A nanobody against molybdopterin-guanine dinucleotide biosynthesis protein A

The starting design was a 122-residue nanobody that lay against molybdopterin-guanine dinucleotide biosynthesis protein A from Aliiglaciecola, with all three CDRs touching it. The structures and outcomes described here were computed, and none was checked by experiment.

Target sequence: MTVETLPLVSTLGVILAGGRSSRMGVDKSTLQLSGASFLEQAIKRFSELGISNYVISSNRIDGALTDRLPQIGPLGALDALMHRADRLVGVDSIVVVPIDMPLFPADGIKQLCEYGNEKQTSCYYQNHPMPFFIWLDACFAQILTKQIDAGILSVRALLEKLSAKELKYVNDQQRQNSFFNVNTPEQMQQIQSWLQN

Starting nanobody: QVQLVESGGGLVQPGGSLRLSCAASGFISNIRSEGWYRQAPGKQRELVARFVLAGLKFYADSVKGRFTISGDNAKNTVYLQMNSLKPEDTAVYYCNAITVSRTSGGQRLTYWGQGTQVTVSS

Predicted starting complex, target first:
Amino acid sequence: MTVETLPLVSTLGVILAGGRSSRMGVDKSTLQLSGASFLEQAIKRFSELGISNYVISSNRIDGALTDRLPQIGPLGALDALMHRADRLVGVDSIVVVPIDMPLFPADGIKQLCEYGNEKQTSCYYQNHPMPFFIWLDACFAQILTKQIDAGILSVRALLEKLSAKELKYVNDQQRQNSFFNVNTPEQMQQIQSWLQN
Amino acid sequence: QVQLVESGGGLVQPGGSLRLSCAASGFISNIRSEGWYRQAPGKQRELVARFVLAGLKFYADSVKGRFTISGDNAKNTVYLQMNSLKPEDTAVYYCNAITVSRTSGGQRLTYWGQGTQVTVSS
């Protein structure tokens, strides 16, 4: 009989890179800020955290995790992942981040992962269902499937069914606009204005 | 500590079946997942089948449709039903358990049984 000490609990990153901005007519994953695409910046934040195991969820990017079911929103990425048991071997938890929050800091992702893994519980920031952390327990797939079958597609409803913990997000001058979404040209201009100041 | 004891190995002809058992004992409350690996002479140990989180089961491509992993919670036992056995299935089969401590810090450990020989030969 042998015992091996493995690394601490393993978190799989999930980058939500799907969808076009209908108001911008482009694939959000290709939008540029400060010399890098939104997708490249999301990957970089995982690298800064030592999260080397991740999937990119998109119906348009070659090699990405693609939805199995049409038009179910962010839950489509989770559904697709639950049909990839090969990607879940050795995984204890997932952290899900959208690409349309280019100002969300790596520290904010780190806090979700540290709290969620330490407490072995799902969690998210108060009033902001994105990004979020899922502690994968035995009933997660059942809860997800039931919710999709019932047509309840919101991430907030899923987090409630999982009894996810709300964390307070401390806004300071460096974190002031962390949750800002980019869905329109005006919003893109707004971010560029903030970075000039 | 967790102890894992495999049984059910043996000699079988091609096309035959065997059922392996893995009984877990000791400090079993922290077991997060269990699985089966195998190692043929001169080869690296490879994953055959395992429970993954959220109720999923993983199977290596080489055994899909022929092998089934299952469990009996009342007996703390995991099984590997092996059907349509082939000579290339010949290996020592190891039970594996991964534990995650429920206390703060979430220490993760892997436990191995001693192995049980499966030989598929005419």
């Amino acid at each position: 009989m042998t015992v091996e000490t493995l690394p601490l609990v393993s978190t799989l990153g999930v980058i939500l890179a799907g969808g076009r901005s209908s108001r911008m007519g482009v694939d959000k994953s290709t939008l540029q800020l400060s010399g890098a695409s939104f997708l490249e910046q999301a990957i970089k934040r995982f690298s800064e955290l030592g999260i080397s195991n991740y999937v990119i969820s998109s119906n348009r990017i070659d090699g990405a995790l693609t939805d199995r079911l049409p038009q179910i929103g962010p839950l489509g990425a989770l559904d697709a992942l639950m049909h990839r048991a090969d990607r879940l071997v050795g995984v204890d938890s997932i952290v899900v981040v959208p690409i349309d929050m280019p100002l969300f800091p790596a520290d904010g992702i780190k806090q979700l992962c540290e709290y969620g893994n330490e407490k072995q519980t799902s969690c998210y920031y108060q009033n902001h269902p994105m990004p979020f952390f899922i502690w994968l327990d035995a009933c997660f797939a059942q809860i997800l499937t039931k919710q999709i079958d019932a047509g309840i597609l919101s991430v907030r409803a899923l987090l409630e069914k999982l009894s996810a913990k709300e964390l307070k997000y401390v806004n300071d001058q460096q974190r002031q606009n962390s949750f800002f979404n980019v869905n329109t040209p005006e919003q893109m201009q707004q971010i560029q204005s903030w970075l000039q100041n | 500590q967790v102890q894992l004891v495999e049984s059910g190995g043996g000699l079988v002809q091609p096309g035959g079946s065997l059922r392996l058992s893995c009984a877990a004992s000791g400090f079993i409350s922290n077991i997060r997942s269990e699985g089966w690996y195998r190692q043929a002479p001169g080869k690296q140990r490879e994953l055959v089948a395992r429970f993954v989180l959220a109720g999923l089961k993983f199977y290596a491509d080489s055994v899909k449709g022929r092998f089934t992993i299952s469990g009996d919670n009342a007996k703390n036992t995991v099984y590997l039903q092996m059907n349509s056995l082939k000579p290339e299935d010949t290996a020592v089969y190891y039970c594996n358990a991964i534990t995650v401590s429920r206390t703060s810090g979430g220490q993760r450990l892997t436990y191995w049984g001693q192995g049980t020989q499966v030989t598929v030969s005419s």

Numbering is sequential along each chain. In CDR1, Arg32 formed a salt bridge with target Asp92, hydrogen-bonded to the backbone of Asp92 and Leu136, and rested on Trp135. CDR2 covered a largely hydrophobic target patch around Met82, Ala85, Leu88 and Val89. CDR3 followed the target's N-terminal segment, pairing with its backbone, while Arg108 also reached Asp92. Each trial was compared with the parent, the best design up to that point.

Trial 1 made Arg32→Val + Phe58→Leu + Thr103→Phe + Tyr111→Phe and ranked far lower. No reliable pose emerged. Valine could not reproduce the polar bonds of Arg32, and leucine offered less surface than Phe58 to target Ala85, Asp86 and Val89, but the changes could not be separated.

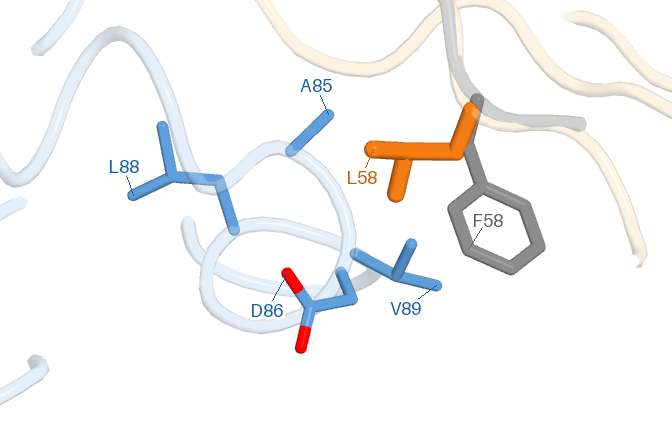
Phe58→Leu overlaid on the parent's pose near target Ala85, Asp86 and Val89, with the old side chain gray, the new one orange and target residues blue, as in all close-ups. Here and below, any dashes link polar atoms that lie close in one sampled model; only those that persist from model to model count as bonds in the text.

With Leu53→Pro in trial 2, predicted affinity rose sharply. Position 53 gave up its contact with target Asp92 but kept Leu136, while neighboring Ala54 gained contacts with target Met82 and Leu136 and a backbone hydrogen bond to Ala141. Proline restricts the backbone, and probably held CDR2 in a shape that seated Ala54 better. This became the parent.

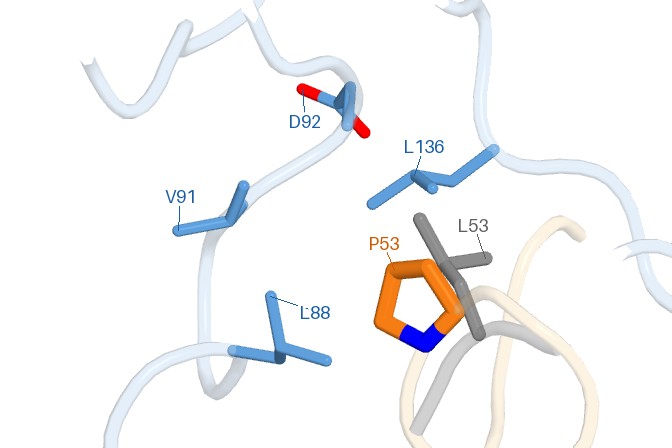
Leu53→Pro beside target Leu88, Val91, Asp92 and Leu136.

Leu56→Ile, in trial 3, ranked about level with the parent and was not kept. Both isomers touched target Met82 and Ala85, suggesting that either shape suited this greasy spot. Nearby, Pro53 gained a backbone bond to target Ala138 as Ala54 lost its contacts with Asp137 and Phe140.

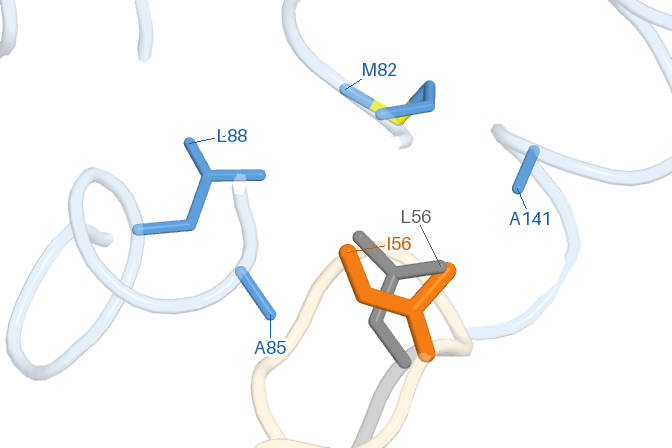
Leu56→Ile among target Met82, Ala85, Leu88 and Ala141.

Trial 4 combined Val52→Leu + Thr103→Gly + Gly106→Pro + Thr110→Ser, and the modelled interaction got stronger. The longer Leu52 reached target Ala85 as well as Leu88 and Val89, and Pro106 settled against Val9. Gly103 only grazed the target, and Ser110 kept the backbone bond to target Glu4 while packing less. Ala54 lost some contacts, as Pro53 bonded to target Ala138 and Leu56 met Ala141. Added nonpolar contact was a plausible explanation, though no change was isolated. All four were carried forward.

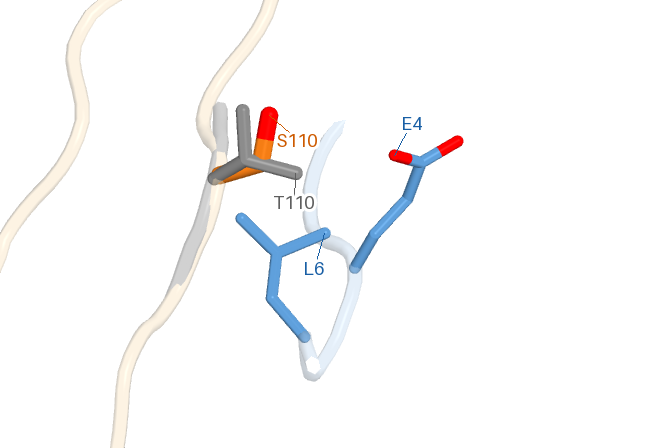
Thr110→Ser next to target Glu4 and Leu6.

In trial 5, Ser104→Arg + Pro106→Gln + Arg108→Asn was computed to be highly unfavorable, and the nanobody had no dependable placement. Short, neutral asparagine could not replace the salt bridge from Arg108 to target Asp92, and glutamine removed the ring that had lain on Val9. Either might have unsettled CDR3.

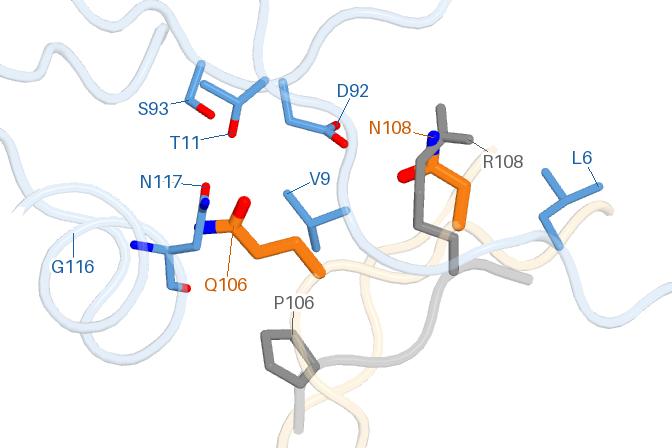
Arg108→Asn and Pro106→Gln superposed on the parent's pose near target Leu6, Val9, Asp92 and Asn117.

Ser104→Pro alone, in trial 6, left predicted affinity essentially unchanged. The ring lay against target Glu118, which serine had only brushed, but Arg32 lost its salt bridge to Asp92. The two effects may have offset each other, and the parent stayed.

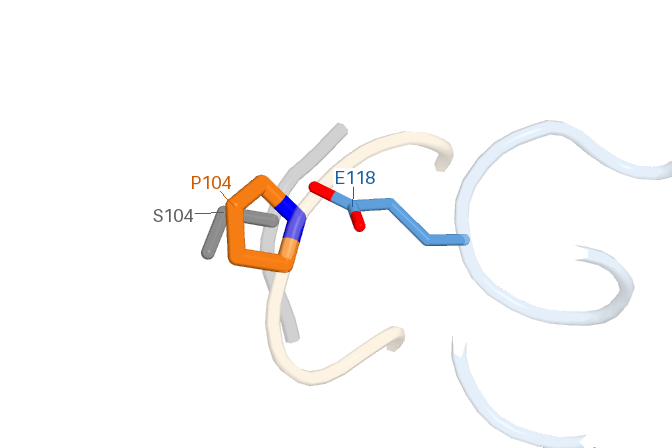
Ser104→Pro beside target Glu118.

Trial 7 introduced Arg32→Glu + Ser104→Trp + Arg108→Ile + Ser110→Pro, and predicted affinity fell steeply. The complex had no trustworthy pose. Both arginines serving target Asp92 were gone, one replaced by a charge likely to repel it. Proline also lacks an amide hydrogen, which could have disrupted the backbone pairing of position 110 with target Glu4.

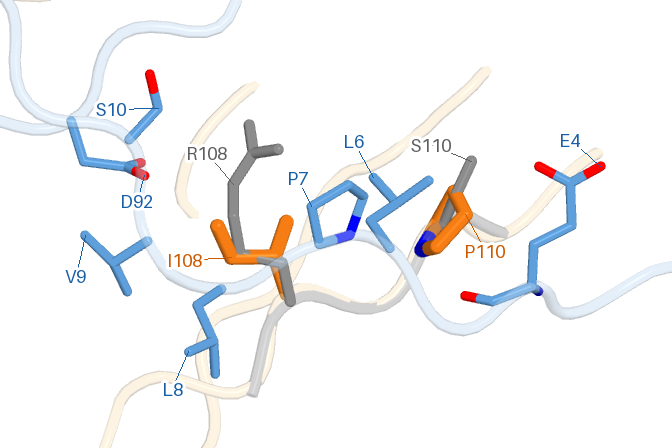
Arg108→Ile and Ser110→Pro placed on the parent's pose near target Glu4, Leu6 and Asp92.

For Glu34→Ile + Leu52→Val + Lys57→Ile + Ser104→Pro, trial 8, the ranking hardly moved and nothing was adopted. Positions 34 and 57 had little or no target contact before or after, and Pro104 again met Glu118. Val52 no longer reached target Ala85, but Ala54 recovered contacts with Met82, Asp137 and Phe140, perhaps in compensation.

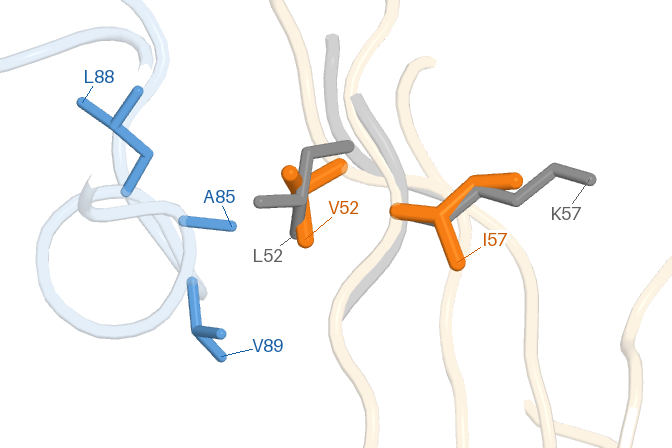
Leu52→Val and Lys57→Ile near target Ala85, Leu88 and Val89.

The changes in trial 9, Arg32→Lys + Leu52→Ala + Arg108→Gly + Tyr111→Phe, were expected to hurt badly. Lysine kept the salt bridge to target Asp92 but lost the backbone hydrogen bonds and the contact with Trp135, suggesting that arginine's broad guanidinium group supplied more than charge. Gly108 kept only its backbone bond to target Leu6, and Ala52 was too short for the hydrophobic patch. Phe111 added contact with target Met1, a small return for those losses.

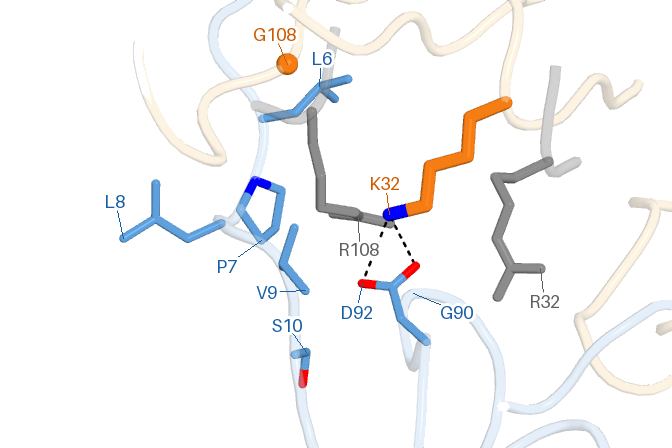
Arg108→Gly and Arg32→Lys around target Leu6, Gly90 and Asp92.

The modelled interaction got much weaker with Arg32→Ser + Arg102→Thr + Leu109→Tyr in trial 10. No convincing pose remained to inspect. Serine was presumably too short to bridge target Asp92, Trp135 and Leu136, although the other changes also replaced residues that had touched the target, at Gln120 and Thr5.

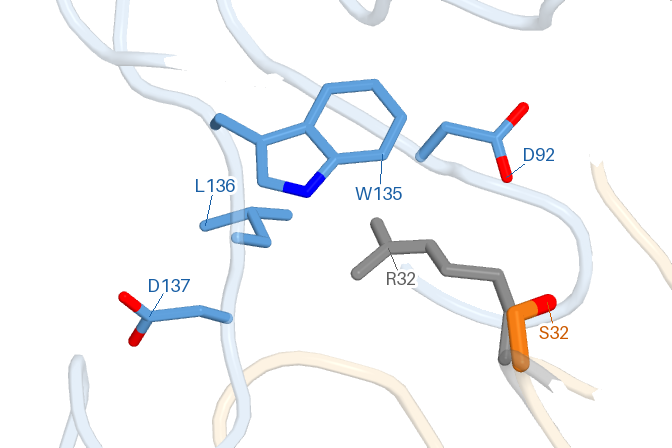
Arg32→Ser overlaid on the parent's pose near target Asp92, Trp135 and Leu136.

Trial 11, Pro53→Tyr + Phe58→Tyr + Ile98→Tyr + Ser104→Tyr, ranked far below the parent. Tyr53 hydrogen-bonded to the backbone of target Val91 and Tyr98 to Asp92, while positions 58 and 104 kept much the same contacts. However, the CDR2 backbone bonds to target Ala138 and Ala141 disappeared, as did the contact of Ala54 with Leu136. The new polar bonds apparently could not make up for a disturbed loop.

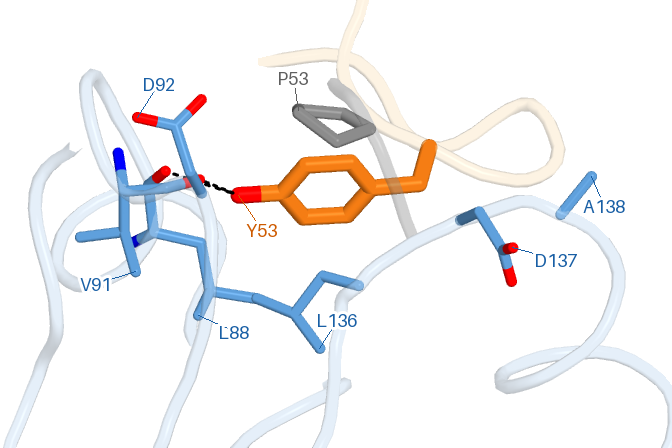
Pro53→Tyr among target Val91, Leu136, Asp137 and Ala138.

Pro53→Ala + Phe58→Val + Gly103→Phe + Leu109→Val, in trial 12, was computed to be strongly unfavorable. Ala53 lost the backbone bond to target Ala138, Val58 only skimmed Val89, and framework Leu47 let go of that same residue. Val109 left target Thr5, and Phe103 found no steady partner. The smaller side chains probably left the interface underfilled.

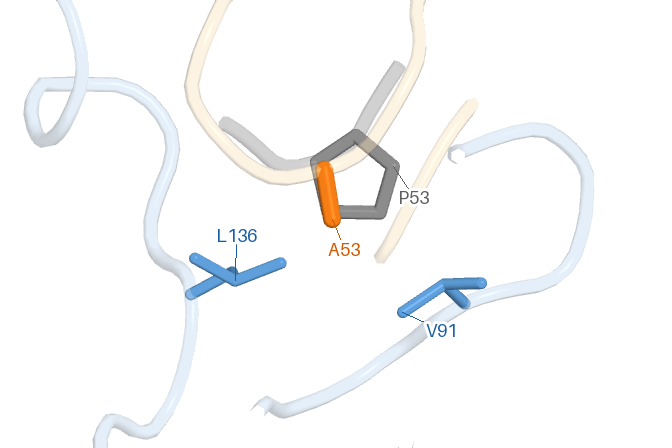
Pro53→Ala near target Val91 and Leu136.

Trial 13 tested Ile98→Glu, which was computed to be about neutral and was not retained. Glutamate touched target Leu6 more than isoleucine had, and nearby Val100 gained Val9. Position 98 seemed peripheral enough to tolerate a charge.

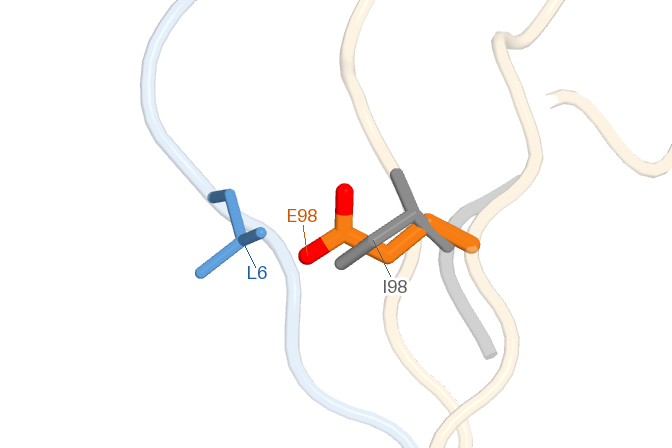
Ile98→Glu beside target Leu6.

With Arg102→Pro + Ser104→Pro + Gln107→Arg in trial 14, the modelled interaction stayed much as it was, and so did the parent. Pro102 touched target Gln120 as arginine had, Pro104 met Glu118, and Gly103 gained a backbone bond to Glu118. Arg107, like glutamine, only brushed target Thr5. The contacts did not explain why these additions brought no gain.

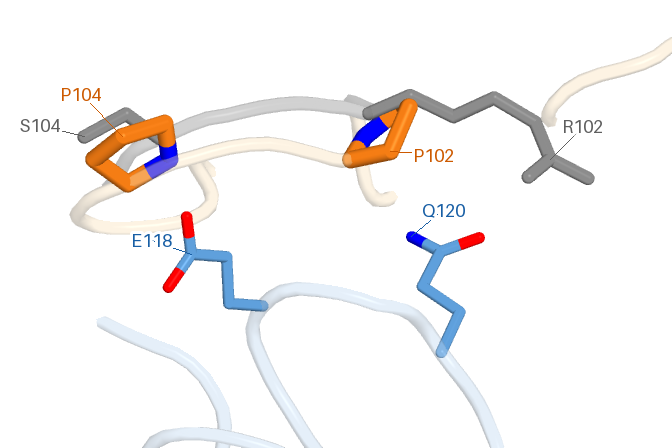
Arg102→Pro and Ser104→Pro against target Glu118 and Gln120.

In trial 15, Gly55→Leu + Ser104→Pro + Gln107→Arg raised predicted affinity. Where glycine had offered almost nothing, Leu55 covered target Ala138, Ala141 and Gln142. Arg107 now lay along target Pro7 and Leu8, Pro104 met Glu118, and Pro106 gained a backbone bond to Val9. The Arg32 salt bridge and the CDR2 backbone bonds to Ala138 and Ala141 were lost. Leu55 was a likely contributor, since the other two changes had brought no gain in trial 14, but it was never tested alone. All three entered the parent.

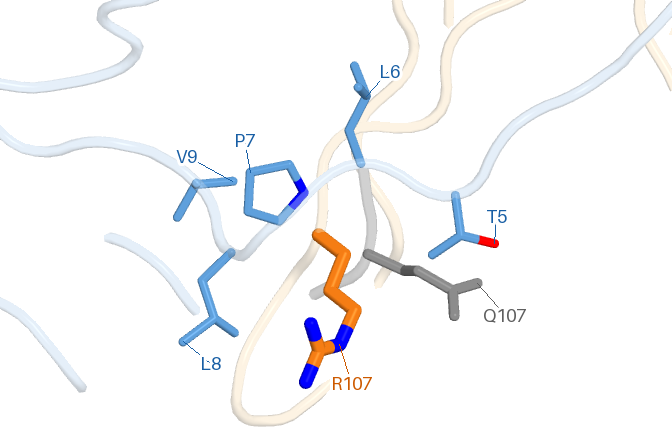
Gln107→Arg along target Thr5, Pro7 and Leu8.

Leu56→Phe, in trial 16, was expected to hurt. The ring kept target Met82 and added Ala141, but Leu55 lost Ala141 and Gln142, and Ala54 lost Leu136. Where isoleucine had earlier been tolerated, the bulkier ring seemed to crowd its neighbors off the target.

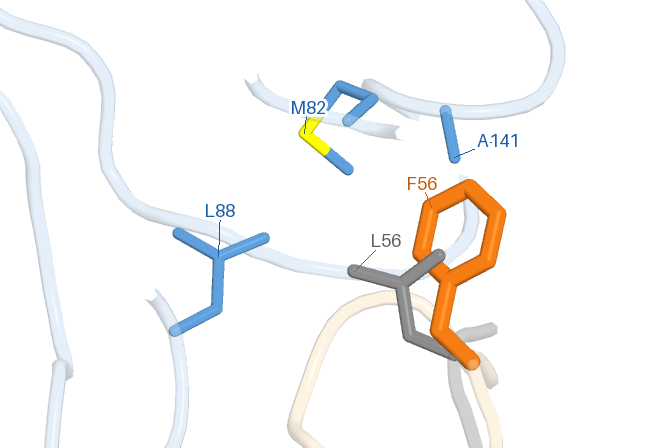
Leu56→Phe among target Met82, Leu88 and Ala141.

The best design overall came from trial 15 and ranked far higher than the start, with a confidently predicted interface. It carried Val52→Leu + Leu53→Pro + Gly55→Leu + Thr103→Gly + Ser104→Pro + Gly106→Pro + Gln107→Arg + Thr110→Ser.

Final nanobody: QVQLVESGGGLVQPGGSLRLSCAASGFISNIRSEGWYRQAPGKQRELVARFLPALLKFYADSVKGRFTISGDNAKNTVYLQMNSLKPEDTAVYYCNAITVSRGPGPRRLSYWGQGTQVTVSS

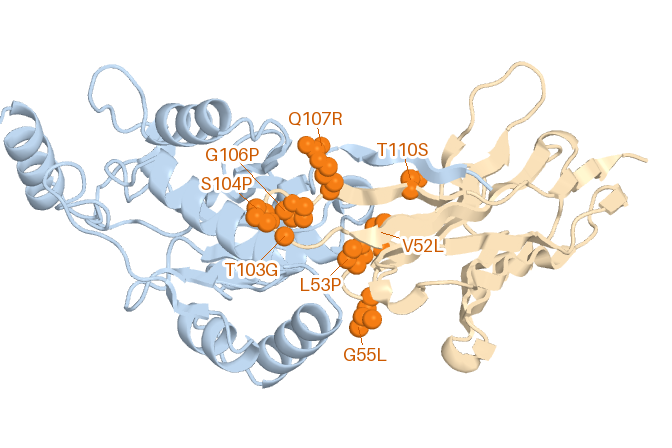
The whole final complex, with the target pale blue, the nanobody pale orange and side chains that differ from the start as orange spheres.

Taken together, the predictions favored a shaped, hydrophobic CDR2. Proline at 53 was the only gain traced to a single change. Around it, the best design placed Leu52 and Phe58 over target Ala85 and Val89, Leu55 on the helix bearing Ala141, and a medium aliphatic side chain at 56 against Met82. In CDR3, Val100, Pro106 and Arg107 lay along target Pro7 to Val9, while positions 98 and 104 tolerated some variation.

The predictions also favored arginine at 32 and 108 around target Asp92. Every variant replacing either ranked far lower, though always with other changes present. Arg32 could lose its salt bridge in a well-ranked design, so its backbone bonds and contact with Trp135 may have mattered more. The changes to avoid, on this evidence, were replacing those arginines or Pro53, putting an aromatic ring at 56 and, less certainly, using alanine at 52 or a smaller side chain at 58.